# A nanobody against mRNA interferase

Target, mRNA interferase: MPEYKRGDVWLANLNPVTGSEQGRTRPVIIIQNEIANEYSPVVIIAAMTTTVGSQKYPTEVHVSAPEGGLRRDSVILLNQIRTIDKKRLIERWGRLSPKTMKKLDEALKISLGLVPL

Starting nanobody, numbered sequentially along the chain: QVQLVESGGGLVQAGGSLRLSCAASRSIIPKADVGWYRQAPGKQRELVADISTDGSTVYADSVKGRFTIARDNAKNTAYLQMNSLKPEDTAVYYCNALRLDGSIEPLWGQGTQVTVSS

Predicted starting complex, target first:
Amino acid sequence: MPEYKRGDVWLANLNPVTGSEQGRTRPVIIIQNEIANEYSPVVIIAAMTTTVGSQKYPTEVHVSAPEGGLRRDSVILLNQIRTIDKKRLIERWGRLSPKTMKKLDEALKISLGLVPL
Amino acid sequence: QVQLVESGGGLVQAGGSLRLSCAASRSIIPKADVGWYRQAPGKQRELVADISTDGSTVYADSVKGRFTIARDNAKNTAYLQMNSLKPEDTAVYYCNALRLDGSIEPLWGQGTQVTVSS
């Protein structure tokens, strides 16, 4: 069976989507806890984009290629969290560093209102 | 059925050079991001270099300045020029073609062995 771990970068099929959601086949980051990663048919992921703006948001984490197997410099969008079926995961590209995961955890807490801005 | 075939691997002394080729059986290279990956025994496969359809490139820190990725769209082929090779570059090298618009699943070659002796 494939192993799904928190911090793994996977290529995923996110189609179809509605509205402003991030779609198409693209890399995503698993952010779900390891118990659910093992037992659940779904995973919770954060979307990524290669679009780089001049503004820096506290819910965004910048990652330089080739970290995590990324093919382009990317921004993780902790305001674009989805639960998806594991069948949408196509192939594992790699895993984010512990330093990046620490930044991701802080951005996630901010996005979910668990800490003050 | 589209296939990617790597070639150009082999045994080389440290400091030497090799040029890997990735040829596709159908005209896919001009429309794809092409990546080279490598996998050493007991390690996970890692991205070495990527070239996008617009010509932008990405390199692993361990190979910057030594490896150059290129594409020749007319020949439906991508290349990895590997200079100043080190024993730690020893691995099976895989070519990958991918379109990030979601219309094509990733295509992988069978791999070519590169062995760098000290």
């Amino acid at each position: 069976m494939p192993e799904y771990k928190r911090g793994d970068v996977w290529l995923a099929n996110l189609n179809p989507v509605t509205g402003s959601e991030q779609g198409r086949t693209r890399p995503v980051i698993i952010i779900q806890n390891e118990i659910a990663n093992e037992y659940s048919p779904v995973v919770i992921i954060a979307a990524m984009t290669t679009t780089v703006g001049s503004q820096k948001y506290p819910t965004e984490v910048h990652v330089s290629a080739p970290e995590g197997g990324l093919r382009r410099d990317s921004v993780i969008l902790l305001n674009q969290i989805r639960t998806i079926d594991k069948k949408r995961l196509i192939e594992r590209w790699g895993r984010l560093s512990p330093k990046t995961m620490k930044k991701l955890d802080e951005a996630l807490k901010i996005s979910l209102g668990l800490v003050p801005l | 059925q589209v296939q990617l075939v790597e070639s150009g691997g082999g045994l080389v002394q440290a400091g030497g050079s090799l040029r890997l080729s990735c040829a596709a059986s159908r005209s896919i290279i001009p429309k794809a991001d092409v990546g080279w990956y490598r996998q050493a025994p007991g390690k996970q496969r890692e991205l070495v270099a990527d070239i996008s359809t617009d010509g932008s490139t990405v390199y692993a820190d361990s190979v910057k300045g030594r490896f150059t990725i290129a594409r020749d769209n007319a020949k439906n082929t991508a290349y990895l020029q590997m200079n100043s090779l080190k024993p730690e570059d020893t691995a099976v090298y895989y070519c990958n073609a991918l379109r990030l618009d979601g219309s094509i699943e990733p295509l992988w070659g069978q791999g070519t062995q590169v062995t760098v002796s000290s």

All structures and outcomes here were computed, not measured, with each effect drawn from a comparison of predicted interfaces.

## CDR3 and the loops facing target R71 and R72

Bearing S103→N in CDR3, the binder was predicted to bind more strongly, and this variant became the running best. The serine had made no steady contact, and the asparagine only grazed target T25, while framework Q44 lost its hydrogen bond to target R92. These contacts did not explain the gain.

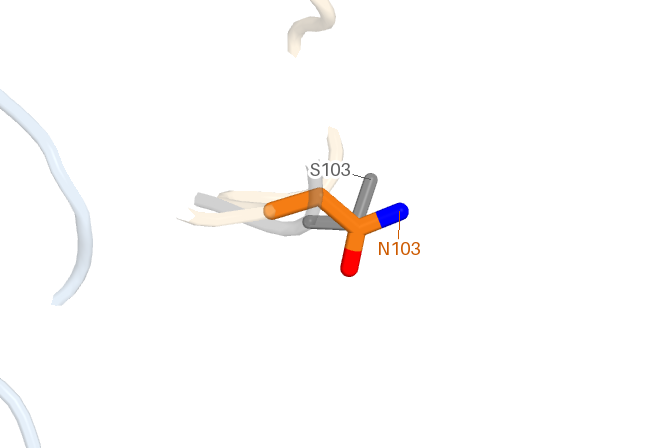
S103→N, with no target residue near enough to draw; close-ups show old side chains in gray, new ones in orange and target residues in blue. Throughout, dashed lines are the polar contacts of just the one model drawn; the discussion ignores those that don't recur across predictions.

Introduced into CDR2, S52→E was a large setback for predicted binding. The serine had hydrogen-bonded to target R72, and with glutamate there the binder could not be placed reliably. An acid might seem a natural partner for arginine, but the longer side chain probably lacked room.

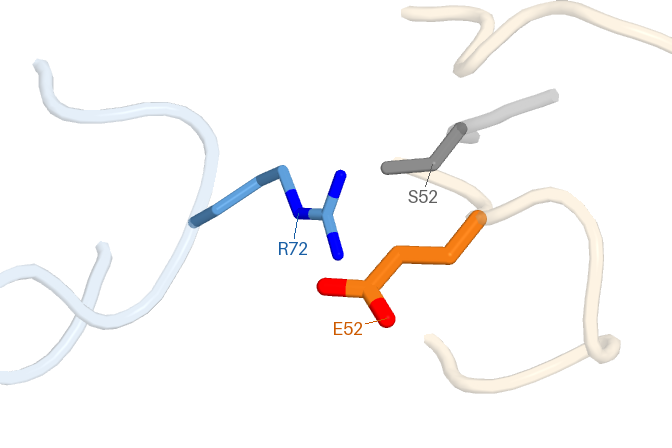
S52→E beside target R72.

The computed call for D33→F with G35→E, both in CDR1, was a heavy loss, with no dependable binding mode. D33 had formed a salt bridge with target R72 and a backbone hydrogen bond to R71, which binder G35 just brushed. Removing the charge or crowding the space beside R71 could each have been responsible.

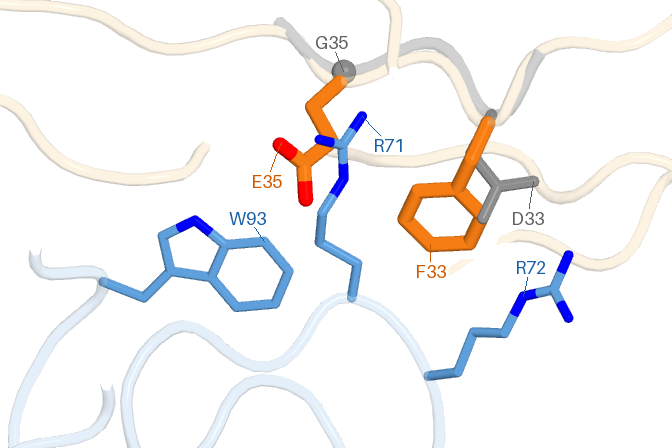
D33→F and G35→E overlaid on the earlier pose, with target R71, R72 and W93.

Introduced into CDR3 of the running best, L100→D and E105→W produced a steep predicted loss and left the pose uncertain. L100 had lightly touched target R24, and E105 had packed against target I90. Tryptophan might have suited that hydrophobic neighbor, but its effect could not be separated from that of trading leucine for an acid.

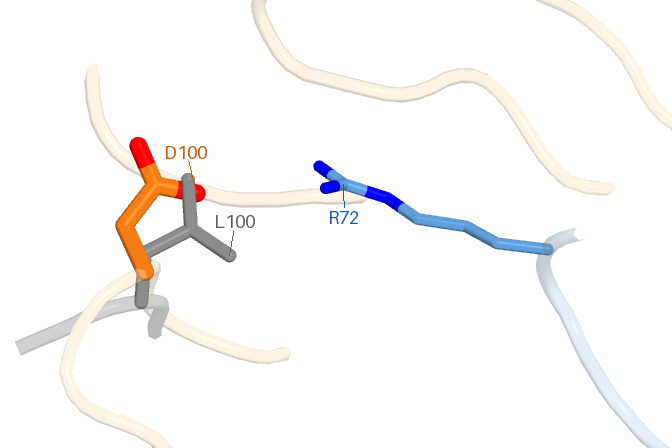
L100→D overlaid on the earlier pose, near target R72.

As a result of G102→P in CDR3, predicted affinity fell sharply and no convincing complex emerged. The glycine had skimmed target N15, R24 and T25. Proline restricts the backbone and has no amide hydrogen to donate, so it may have kept the loop from settling against this stretch.

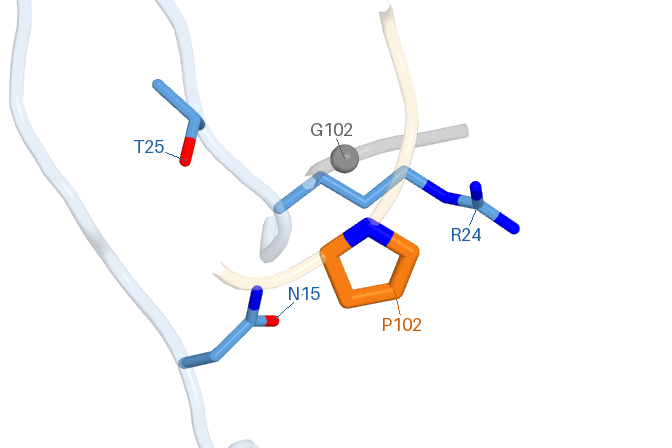
G102→P with target N15, R24 and T25.

Applied together, G35→S, T53→R, V58→F and L100→Q were predicted to be highly detrimental, leaving no trustworthy pose. In CDR2, V58 had packed against target A65 and P66, while binder G35, T53 and L100 had only grazed target R71, R72 and R24, respectively. Placing an arginine near R72 risked repulsion, and phenylalanine added bulk, but no single change could be blamed.

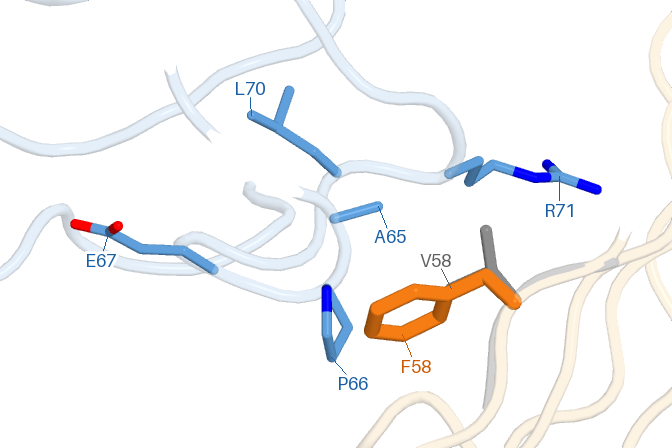
V58→F overlaid on the earlier pose, with target A65, P66, L70 and R71.

## Around target T25 and the R71 loop

Bearing G102→S, the binder was expected to bind more strongly, and the change was carried forward. Where glycine had made only glancing contacts, serine formed hydrogen bonds with target T25, including a backbone-to-backbone one. Binder N96 also gained a backbone hydrogen bond to target R71, and binder P106 packed against I90. A small polar residue with a free amide seemed to help seat CDR3.

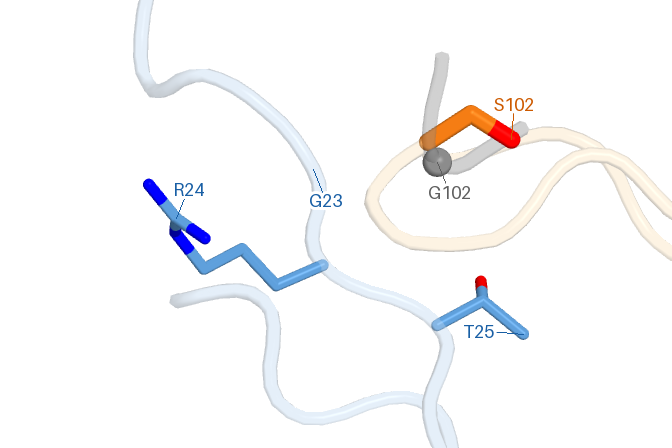
G102→S with target G23, R24 and T25.

Introduced into this binder, N96→W in CDR3 was a severe setback for modelled binding. The asparagine had held target R71 through hydrogen bonds, and the tryptophan variant found no reliable pose. A bulky indole cannot accept hydrogen bonds as an amide does, and it probably crowded the arginine too.

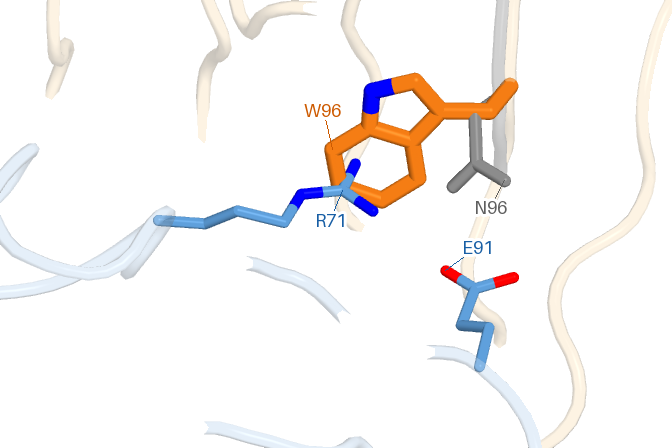
N96→W overlaid on the earlier pose, with target R71 and E91.

The predicted call for D33→A with D101→K was a large loss, with the binding mode unresolved. D33 had been salt-bridged to target R72, and D101 in CDR3 to target R26, besides pairing its backbone with that of T25. The variant removed both acids and put a positive charge where R26 would probably repel it, though the separate costs remained unknown.

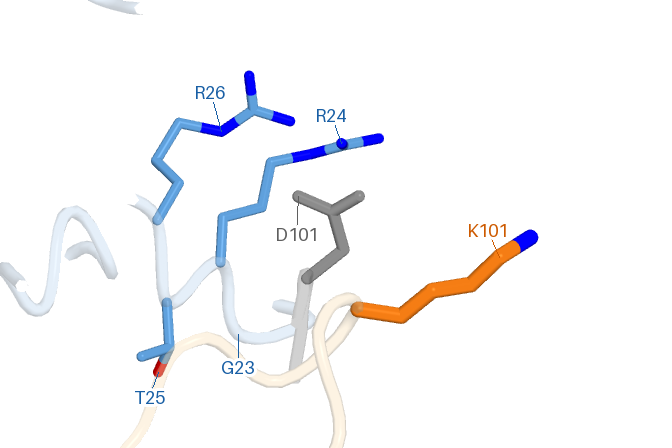
D101→K overlaid on the earlier pose, with target R24, T25 and R26.

Introduced into the running best, V58→Y and S102→Y produced a major loss in computed binding, and the binder could not be confidently positioned. V58 had rested on target A65 and P66, and S102 had hydrogen-bonded to target T25. Either site may have been too cramped for an aromatic ring.

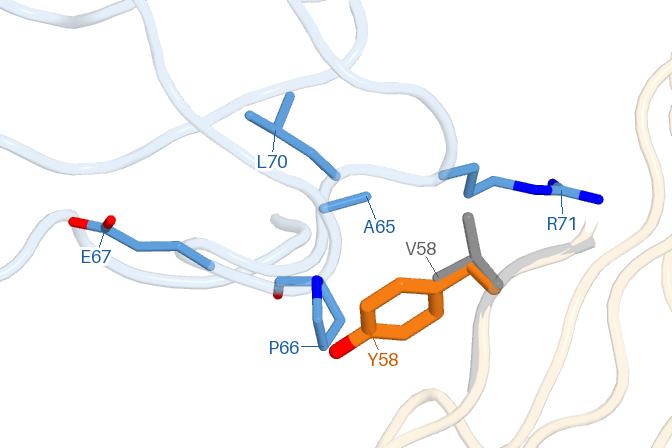
V58→Y overlaid on the earlier pose, with target A65, P66, L70 and R71.

## The middle of CDR3

As a result of N103→D, predicted affinity was essentially neither gained nor lost, and the running best kept its asparagine. That residue had brushed target N15 and T25, whereas the similarly shaped aspartate hydrogen-bonded to N15. The new bond brought no clear benefit, perhaps because it was offset by the cost of drawing a charge out of water.

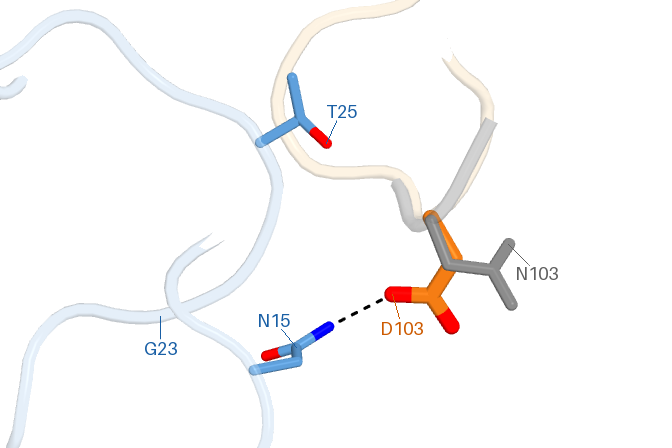
N103→D with target N15, G23 and T25.

Applied to this binder, L98→D and L100→E were predicted to be strongly detrimental, and no credible pose remained. L98 had packed against target L11, R71 and W93, while L100 had lightly touched target L11, T25, R26, P27 and R72. Despite the nearby arginines, this patch has hydrophobic character, and burying acids in it was a likely source of the damage.

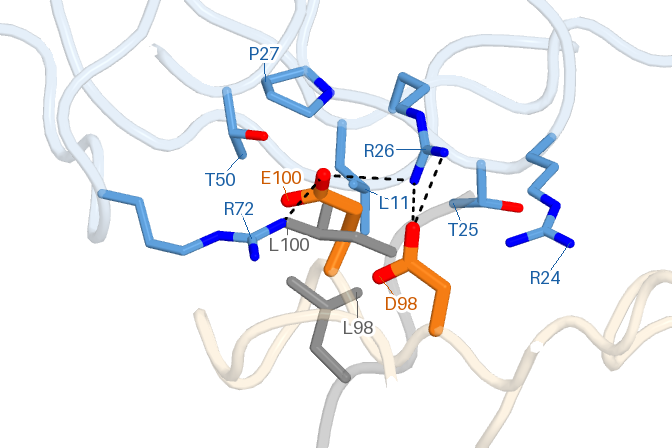
L98→D and L100→E with target L11, T25, R26, P27 and R72.

Bearing K31→R in CDR1 and D101→E, I104→T and E105→G in CDR3, the binder was predicted to bind more strongly, and all four changes were kept. E101 retained the aspartate's salt bridge to target R26 and backbone pairing with T25. It also packed on R26, made a backbone hydrogen bond to R24 and reached T49 and T50 with further hydrogen bonds.

Binder T104 made a backbone hydrogen bond to target T25, which isoleucine had only grazed. G105 brushed T25 where glutamate had made no steady contact, and position 31 had no steady contact before or after. Binder N96 and S102 each lost a backbone hydrogen bond, to target R71 and T25 respectively. Glutamate's longer reach was a plausible contributor, but no change was tested alone.

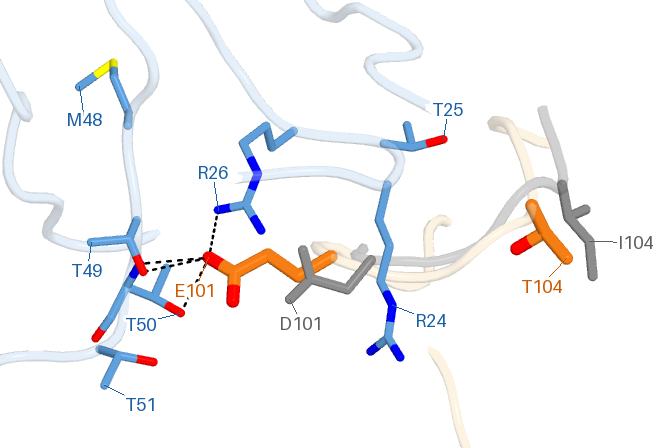
D101→E and I104→T with target R24, T25, R26, T49 and T50.

## CDR2 and the CDR3 edge

Introduced into this binder, D50→A in CDR2 and N103→H were a large setback for predicted binding. Alanine still packed against target R71 but could not keep the salt bridge. Histidine only skimmed target Q22, whereas N103 had by then been hydrogen-bonding to target N15. Binder S52 also lost its hydrogen bond to target R72, and a new one from binder Y37 to R71 evidently did not compensate. Either change could have driven the loss.

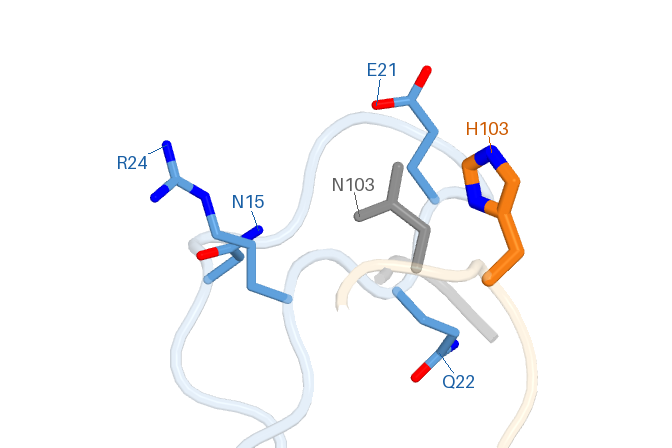
N103→H with target N15, E21, Q22 and R24.

The computed call for P30→R in CDR1 with S52→G was a gain, and this variant became the running best. Neither residue at position 30 made steady contact. Glycine gave up the serine's hydrogen bond to target R72, and binder T53 lost its own, but R72 gained a salt bridge with binder D50 and a hydrogen bond with binder S56. Binder S102 also recovered its backbone hydrogen bond to target T25. Removing the side chain may have let R72 settle closer to D50, although an indirect contribution from R30 could not be excluded.

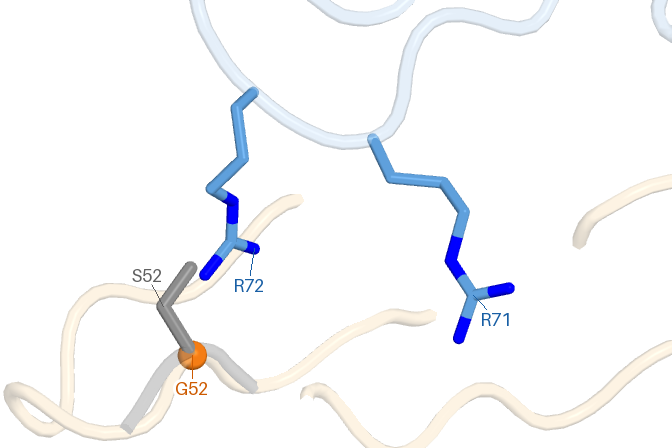
S52→G with target R71 and R72.

Introduced into the running best, S102→L produced a loss in predicted binding and was not kept. Leucine retained a backbone hydrogen bond to target T25, but the backbone-to-backbone pairing with T25 vanished at both binder positions 101 and 102. Binder L98 lost its packing on target L11, and L100 its packing on R72, although binder P106 gained packing on target E91. The larger, nonpolar side chain appeared to shift the loop.

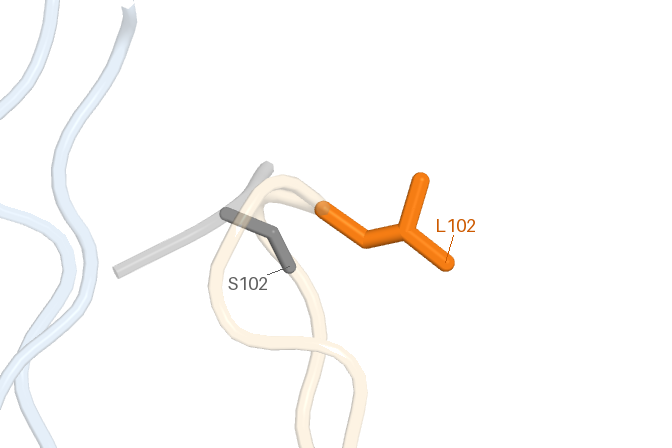
S102→L with the previous binder overlaid on the new pose and no target residue near enough to draw.

## The assembled interface

The best design carried P30→R, K31→R, S52→G, D101→E, G102→S, S103→N, I104→T and E105→G. Its interface was modelled with confidence, and its predicted binding was far better than that of the starting nanobody.

Its sequence: QVQLVESGGGLVQAGGSLRLSCAASRSIIRRADVGWYRQAPGKQRELVADIGTDGSTVYADSVKGRFTIARDNAKNTAYLQMNSLKPEDTAVYYCNALRLESNTGPLWGQGTQVTVSS

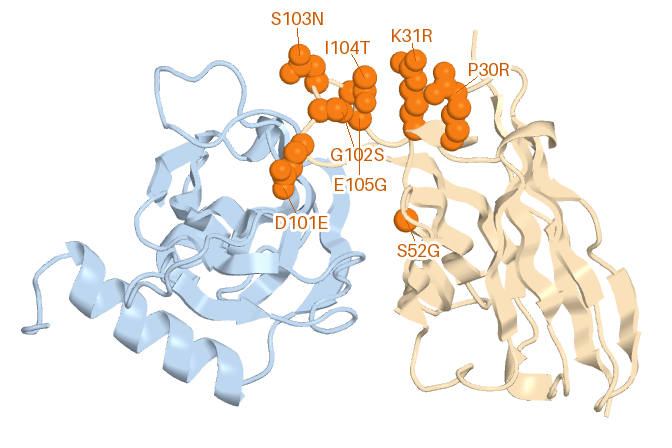
The final complex, with the target in pale blue, the binder in pale orange and side chains that differ from the start as orange spheres.

The predictions favored acids placed to meet the target's arginines: binder D33 for R72, D50 for R71 and R72, and E101 for R26, with reach to T49 and T50. Binder N96 and S56 added hydrogen bonds to R71 and R72, respectively. Along target T25, the models favored small polar residues, S102 and T104, in a loop able to pair its backbone with the target's. Asparagine and aspartate served about equally at binder position 103, beside target N15.

Hydrophobic packing completed the modelled interface, with binder L98 on target L11, R71 and W93, L100 on R72, V58 on A65 and P66, and P106 on L11 and I90. Framework L47 lay against target R71, and W108 against E91.

The predictions argued against glutamate at binder position 52, tryptophan at 96, and proline or leucine at 102. Variants that removed the salt-bridging acids, put aromatics at 58 or made the CDR3 leucines polar also fared badly, though always with several changes at once. On this arginine-rich surface, the models favored negative charge only where it had room and a well-placed partner.